The target is a surface antigen domain-containing protein from Pseudomonadota, and the sequence used may be just one domain of it. The site spans a helical stretch, mixing polar and nonpolar side chains, and neighbouring strands rich in hydrophobic residues.

Target sequence: MRAVEFATIAAIVMVSIAPSAYSQALGFMDYSPIAYYTTEDNRIADEAGLDALDNYADMTVRKWSNPATGASGTITPLETYSNEAGHTCRKARAIDRTTSPPLQGQFTFHLCKDPEKGWQFVKKK

The binder is a nanobody, starting from: QVQLVESGGGLVQPGRSLRLSCAASGYNYLSSRMAWYRQAPGKQRELVASIIGGVFTDYADSVKGRFTISRDNGKNTVYLQMNSLKPEDTAVYYCNVNINGYWGQGTQVTVSS

Predicted structure:
């Protein structure tokens, strides 16, 4: 098997709550649980995320899980504000977990609700 | 059924640019991760760039500063802008959604003088 130059990837990997150091050495975004979600995991996570963004107060945790795969996570809105167009925007935190491989990760992101397109990721200045 | 179609590959001289596109059908989740991998002859497939949630990007060190991954809001298409191409960038480039899930058929990029 030919060796791949993973030295660069391993140097990028940040270990914060990772289950093991070896799994963090394999690639920079390949250590994200999201990279290993099935399509059904994505569907369940999206349903939970949209529910949290629409219906949960800031600092209130929305949990989700898929018993078939062992994937799970939470979505927590952290801050609610309006953009220049008057659309509702939220800063949110996702915690994501898989069991095979055993990974955990955390992301903080911003979304604004477009009247026609629904919630869309945005960058906040 | 999720399908991924890559396009934009070709033969170019060193120092030139190419833009790859990956159109996905049957897949549109905010929680998704999309990525570009490449595989040169006789080598293992390696991650080149990834994007999560349309905004969280990461790159292999060998391409950082030269390649840019992006995704159009509202479209199910991810792009790889490849600038300052080098012969070692020669490979088949694959679009991927979820490592254990869906892969495109690949598009050949050849950088040769």

Residues are numbered sequentially along each chain, not by an antibody scheme, and all mutations are in the binder. Nothing here is measured: both the structures and the binding effects are computational predictions. The starting design is the first lead.

The first trial is R33S/G53E. Binder Arg33, in CDR1, forms a salt bridge with target Asp30 and rests against Ala35, while Gly53, in CDR2, grazes target Phe121. The variant's predicted binding falls far below the current lead's, and it has no reliable placement. Losing the salt bridge and putting an acid beside an aromatic ring could each be responsible.

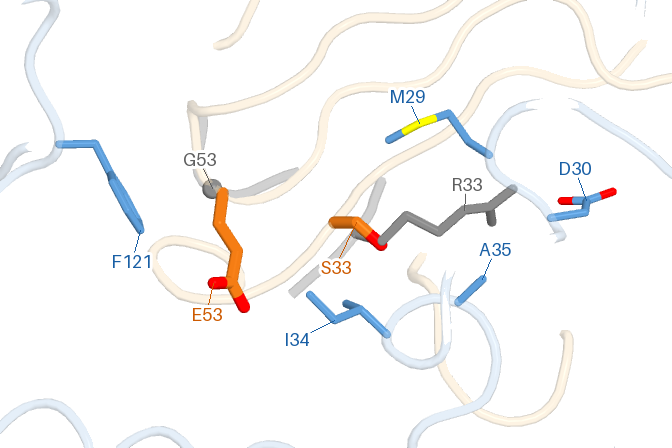
R33S/G53E overlaid on the lead's pose near target Asp30, Ala35 and Phe121, with old side chains gray, new ones orange and target residues blue. These views use one predicted model apiece and draw its polar contacts as dashes; the text follows the consensus of the predictions, so the two can differ.

Next is S31E/Y59M. Binder Ser31, in CDR1, hydrogen-bonds to target Asn42 and Asp46; Tyr59, in CDR2, has no lasting contact. The pair makes predicted binding far weaker, and the binder's position becomes uncertain. Repulsion between the new glutamate and target Asp46 is a plausible cause.

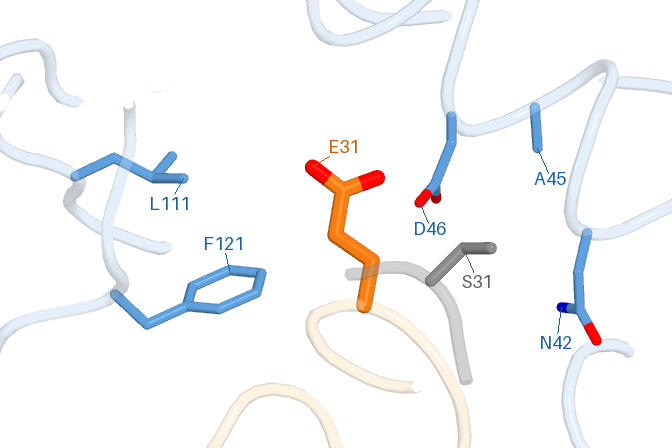
S31E overlaid on the lead's pose near target Asn42, Ala45 and Asp46.

I52V/Y59N shortens binder Ile52, a CDR2 residue lying against target Phe107, and again replaces the uninvolved Tyr59. Here the mutations keep predicted binding steady, and the lead stays. Valine still reaches Phe107, although the pose shifts and binder Ser31 loses a hydrogen bond to target Asn42. Ile52's extra methyl group seems dispensable.

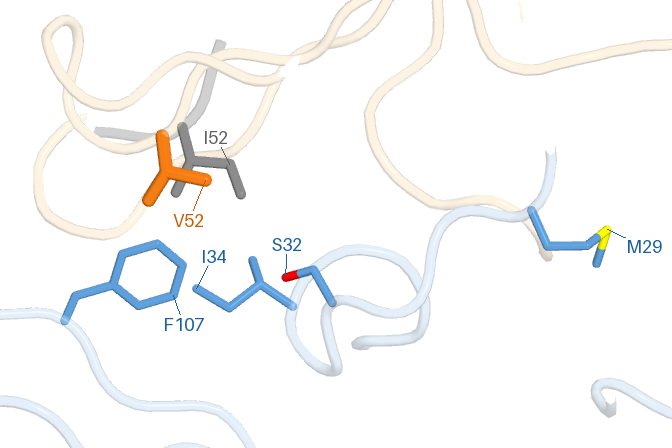
I52V with target Met29, Ile34 and Phe107.

R33K/V55Y changes the binder arginine paired with target Asp30, along with CDR2's Val55, which brushes target Phe121 and Val122. The variant's modelled binding greatly underperforms the current lead, with no dependable pose. Keeping the positive charge is not enough in this pair: lysine may fit differently, or the tyrosine may crowd the strand.

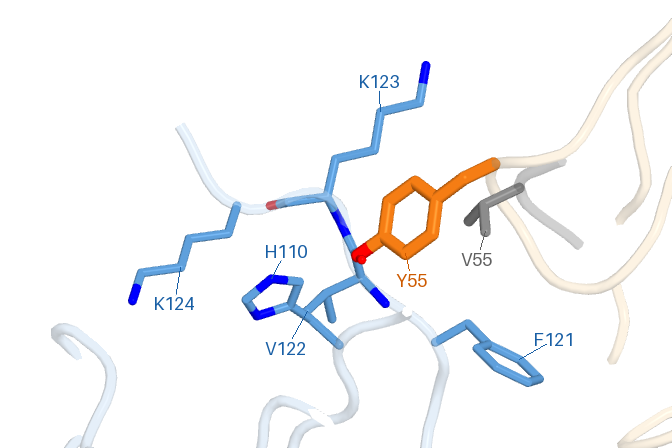
V55Y overlaid on the lead's pose near target Phe121, Val122 and Lys123.

Y29L/L30Y swaps two CDR1 neighbours. Binder Tyr29 lies along target Thr39, Asn42, Arg43 and Asp46, while Leu30 touches Phe121 and bonds to Asp46 through its backbone. The swap makes computed binding weaker and leaves the docking uncertain. The ring may be better placed against the helix, though either mutation could be at fault.

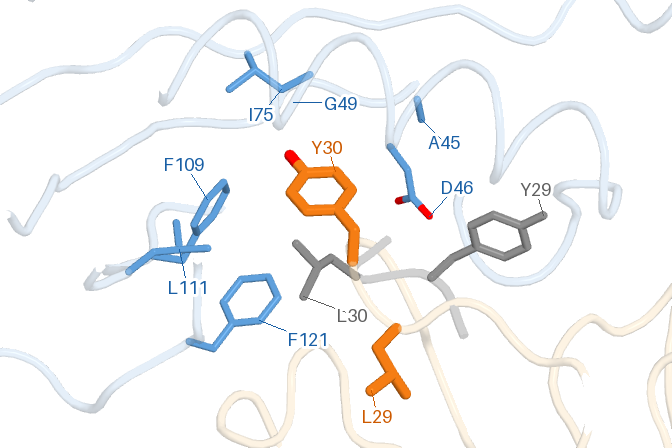
Y29L/L30Y with target Asp46, Phe109 and Phe121.

S31D/R33H alters the binder serine bonded to target Asn42 and Asp46, and the arginine bridging to Asp30. Here the pair sharply lowers predicted binding, and no trustworthy pose emerges. An acid again sits near target Asp46, and the mostly neutral histidine is unlikely to preserve the salt bridge.

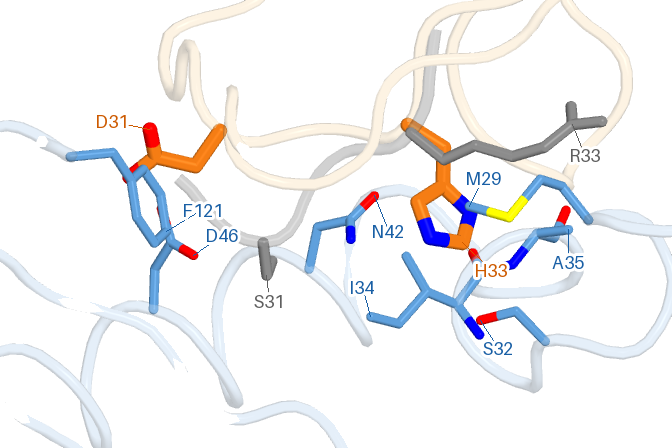
S31D/R33H overlaid on the lead's pose near target Ala35, Asn42 and Asp46.

In S32T/D58G, binder Ser32 of CDR1 only skims target Ile34 and Asn42, and Asp58 of CDR2 leans on target Phe28. The variant's predicted binding underperforms the current lead. Threonine makes no stable contact, and glycine just grazes target Met29. The pose moves and binder Tyr27 and Ser31 lose hydrogen bonds to target Asn42, which may explain the drop.

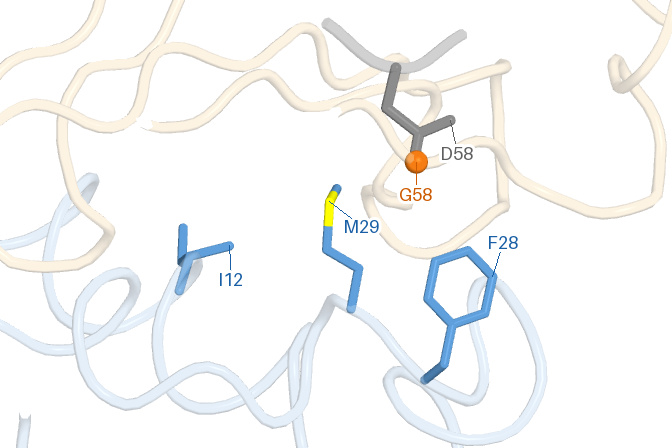
D58G with target Phe28 and Met29.

D58F/I99R replaces the same Asp58 beside target Phe28, plus binder Ile99 in CDR3, which contacts target Asp30, Ala35 and Tyr36 and shares a backbone hydrogen bond with Ala35. The pair makes modelled binding weaker. In a shifted pose, arginine keeps that bond and adds one to Tyr36, but forms no salt bridge with Asp30. The phenylalanine only brushes target Gly27, so the lost Phe28 contact may contribute.

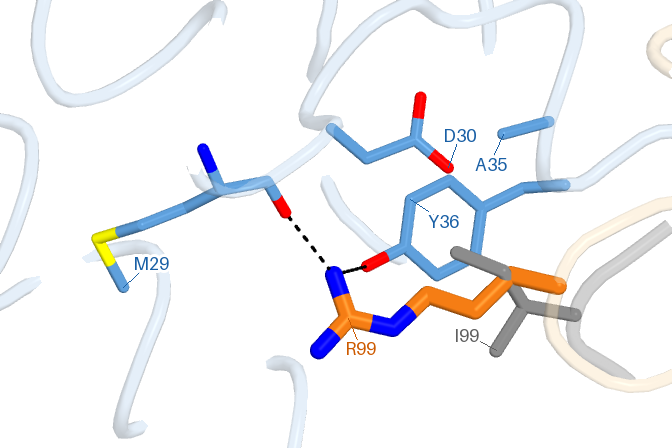
I99R with target Asp30, Ala35 and Tyr36.

N28T/G53L changes two peripheral binder residues: Asn28 in CDR1 glances off target Asp46, and Gly53 off Phe121. Here the pair raises predicted binding, and the variant becomes the current lead. The pose adjusts, and leucine nestles among target Ile34, Phe107, Phe109 and Phe121, while threonine has no regular partner. Filling that hydrophobic patch is the likely benefit, although the mutations are not tested separately.

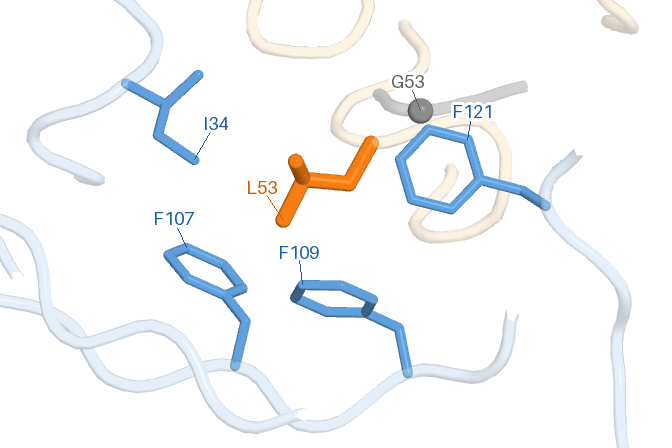
G53L with target Ile34, Phe107, Phe109 and Phe121.

S31W alone replaces the binder serine that hydrogen-bonds to target Asn42 and Asp46. The variant's predicted binding outperforms the current lead, and it is carried forward. Tryptophan bonds to both residues through its backbone and lays its ring against target Ala45, Asp46, Gly49, Ile75 and Phe109. Binder Tyr27 also regains a hydrogen bond to target Asn42, lost in the previous trial. Added nonpolar contact apparently outweighs the serine's hydroxyl.

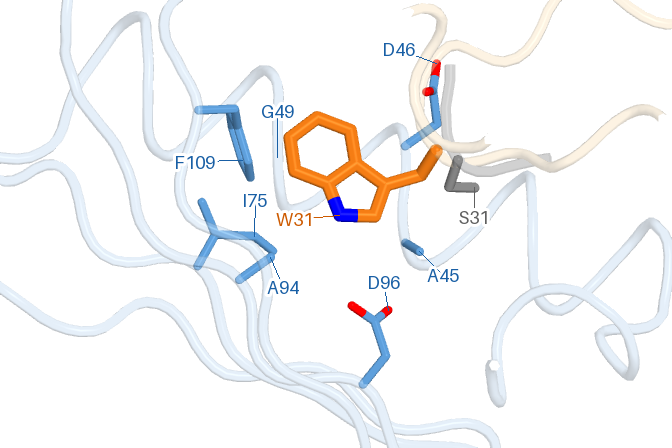
S31W with target Ala45, Gly49, Ile75 and Phe109.

I52K/Y102D involves binder Ile52, now against target Ile34 and Phe107, and CDR3's Tyr102, which lightly touches target Thr39. The pair makes computed binding no different and is not kept. Lysine contacts target Ser32 and Phe107, probably through its aliphatic stem, while the aspartate finds no partner. New contacts elsewhere, including a hydrogen bond from binder Asn98 to target Thr39, may offset any loss.

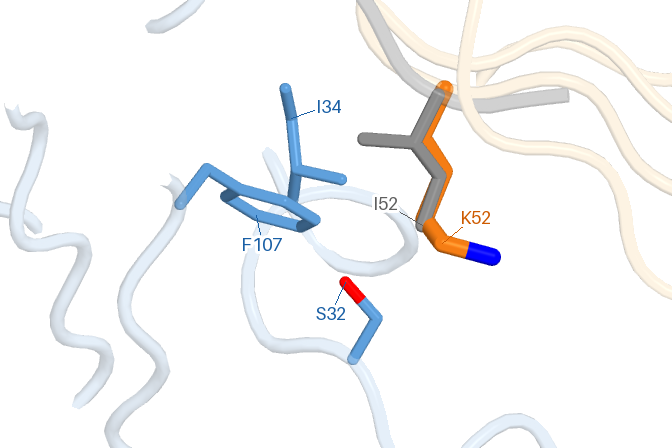
I52K with target Ser32, Ile34 and Phe107.

L53D puts an acid in place of the binder leucine surrounded by target Ile34, Phe107, Phe109 and Phe121. Here the mutation greatly lowers predicted binding. Aspartate retains only Phe121, the pose shifts, and binder Tyr27 lets go of target Asn42. This single change shows that position 53 matters, most likely because a charge is costly in so hydrophobic a patch.

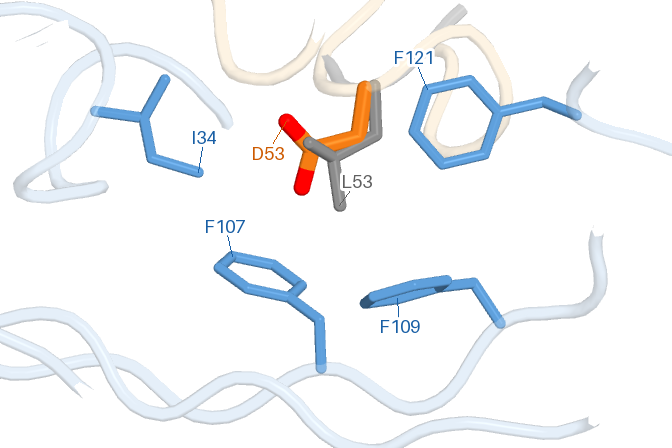
L53D with target Ile34, Phe107, Phe109 and Phe121.

Y29K/L53R replaces that same leucine and binder Tyr29, which covers the target helix from Thr39 to Asp46. The variant's modelled binding trails the current lead by a wide margin. Arginine gains a salt bridge to target Asp96 but gives up Ile34 and Phe107, and lysine touches only Asp46. The new ion pair seems a poor exchange for the packing lost at both positions.

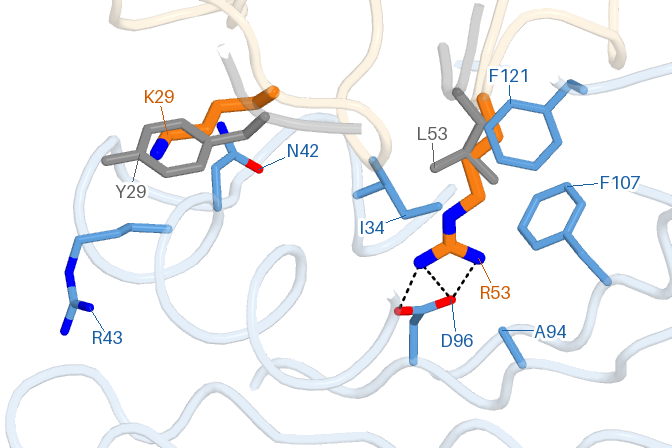
Y29K/L53R with target Asn42, Asp96, Phe107 and Phe121.

Y27G/N98V changes two binder residues that hydrogen-bond to target Asn42: Tyr27 in CDR1, which also rests on it, and Asn98 in CDR3, which also bonds to the backbone of target Tyr37. The pair makes predicted binding weaker. Glycine contacts nothing consistently, and valine sits against target Thr38. The pose shifts and binder Tyr29 loses much of its helix contact, suggesting that these bonds help position the loops.

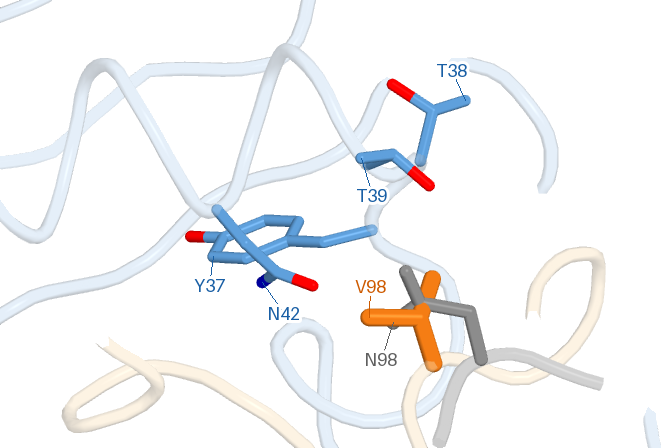
N98V near target Tyr37, Thr38 and Asn42, with the old binder overlaid on the new pose.

W31S/F56T restores serine where binder Trp31 lies between the target's helix and strands, and replaces CDR2's Phe56, which meets target Phe107 and Phe109. Here the pair lowers computed binding steeply. In the altered pose, serine merely grazes target Phe121, threonine is out of contact, and binder Tyr29 moves toward the tryptophan's former place. Undoing S31W probably explains part of the drop, and losing Phe56's ring may add to it.

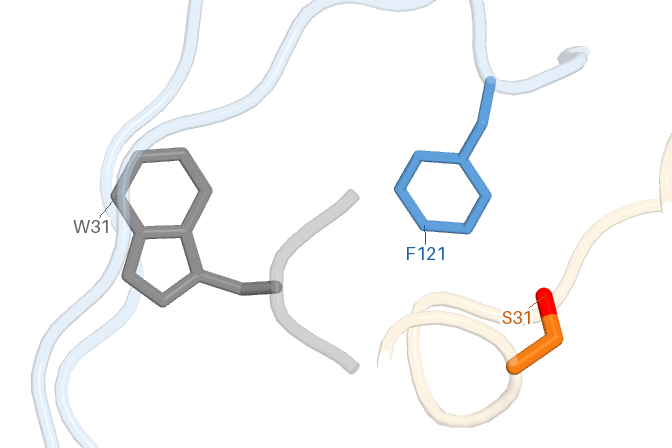
W31S near target Phe121, with the old binder overlaid on the new pose.

W31T alone shrinks the binder tryptophan that reaches target Ala45, Gly49, Ile75 and Phe109. The variant's predicted binding parallels the current lead, which is retained. Threonine keeps the backbone bonds to target Asn42 and Asp46 and fits against Tyr37 and Ala45. A large ring is therefore not required; a neutral side chain with more nonpolar surface than serine may be enough.

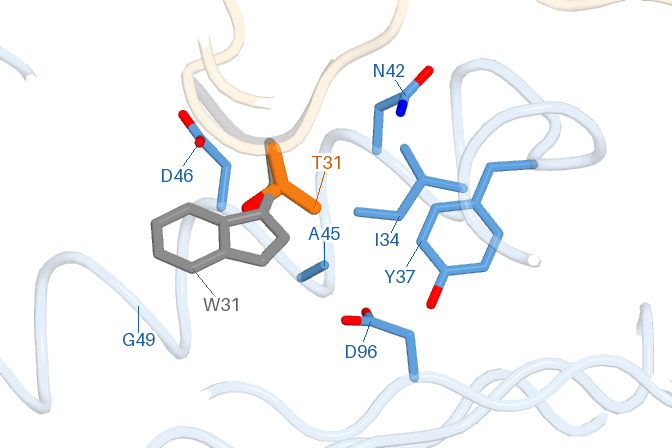
W31T with target Tyr37, Asn42, Ala45 and Asp46.

S32D/I99D changes binder Ser32, at the fringe of target Ile34 and Asn42, and Ile99, against target Asp30, Ala35 and Tyr36. The pair makes modelled binding far weaker, with no credible pose. An aspartate at 99 would probably repel target Asp30, and one at 32 may be hard to bury.

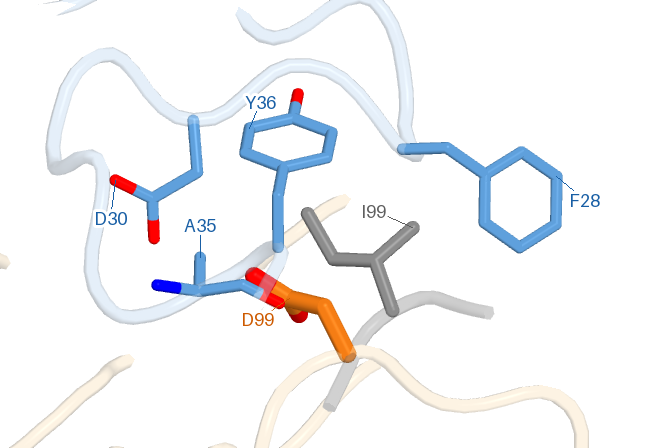
I99D overlaid on the lead's pose near target Asp30, Ala35 and Tyr36.

R33Y/I99K replaces binder Arg33, which bridges to target Asp30 and touches Ile34 and Ala35, and Ile99, which also adjoins Asp30. Here the pair raises predicted binding and becomes the current lead. Lysine takes over the salt bridge while keeping the backbone bond to Ala35, and tyrosine covers Ile34 and Ala35. The mutations appear complementary, since the earlier Arg33 replacements added no partner for Asp30 elsewhere, but neither is tested alone.

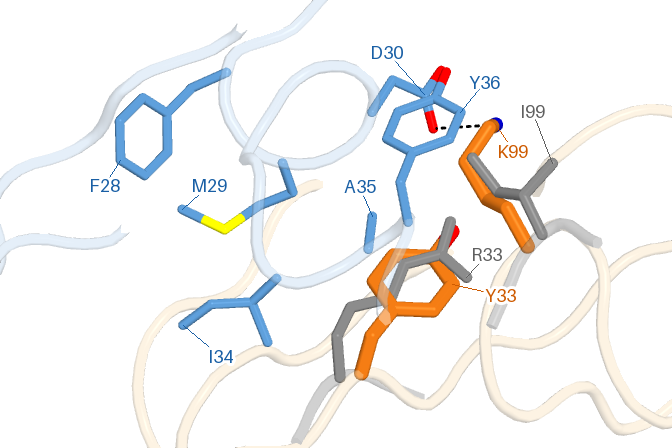
R33Y/I99K with target Asp30, Ile34, Ala35 and Tyr36.

The best design overall carries N28T/S31W/R33Y/G53L/I99K. Its predicted binding is far better than the starting design's, and its interface is modelled with confidence.

Final sequence: QVQLVESGGGLVQPGRSLRLSCAASGYTYLWSYMAWYRQAPGKQRELVASIILGVFTDYADSVKGRFTISRDNGKNTVYLQMNSLKPEDTAVYYCNVNKNGYWGQGTQVTVSS

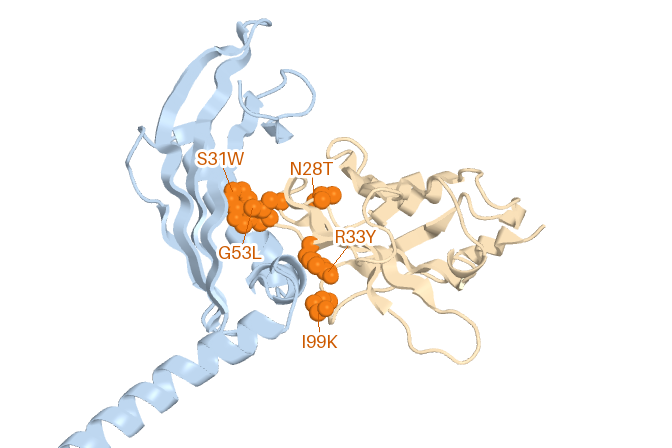
The final complex, with the target pale blue, the binder pale orange and side chains that differ from the start as orange spheres.

For this target, the predictions favor hydrophobic coverage of the strands, framed by polar anchors on the helices. The target patch of Ile34, Phe107, Phe109 and Phe121 suits leucine at binder position 53, with Phe56 alongside. Binder position 31 does well with tryptophan or threonine, its backbone bonded to target Asn42 and Asp46. Target Asp30 appears to want a positive partner, best supplied here by binder Lys99 together with Tyr33. Binder Tyr27, Tyr29 and Asn98 around target Asn42 seem worth keeping, as does Asp58, although all are tested only in pairs. Binder positions 52, 59 and 102 look more forgiving.

The predictions argue against either charge at binder position 53, against acids at 31 and 99 near the target's aspartates, and against removing Arg33 without providing another partner for target Asp30. Most of these warnings rest on paired mutations; the clearest single result is the predicted cost of aspartate at 53.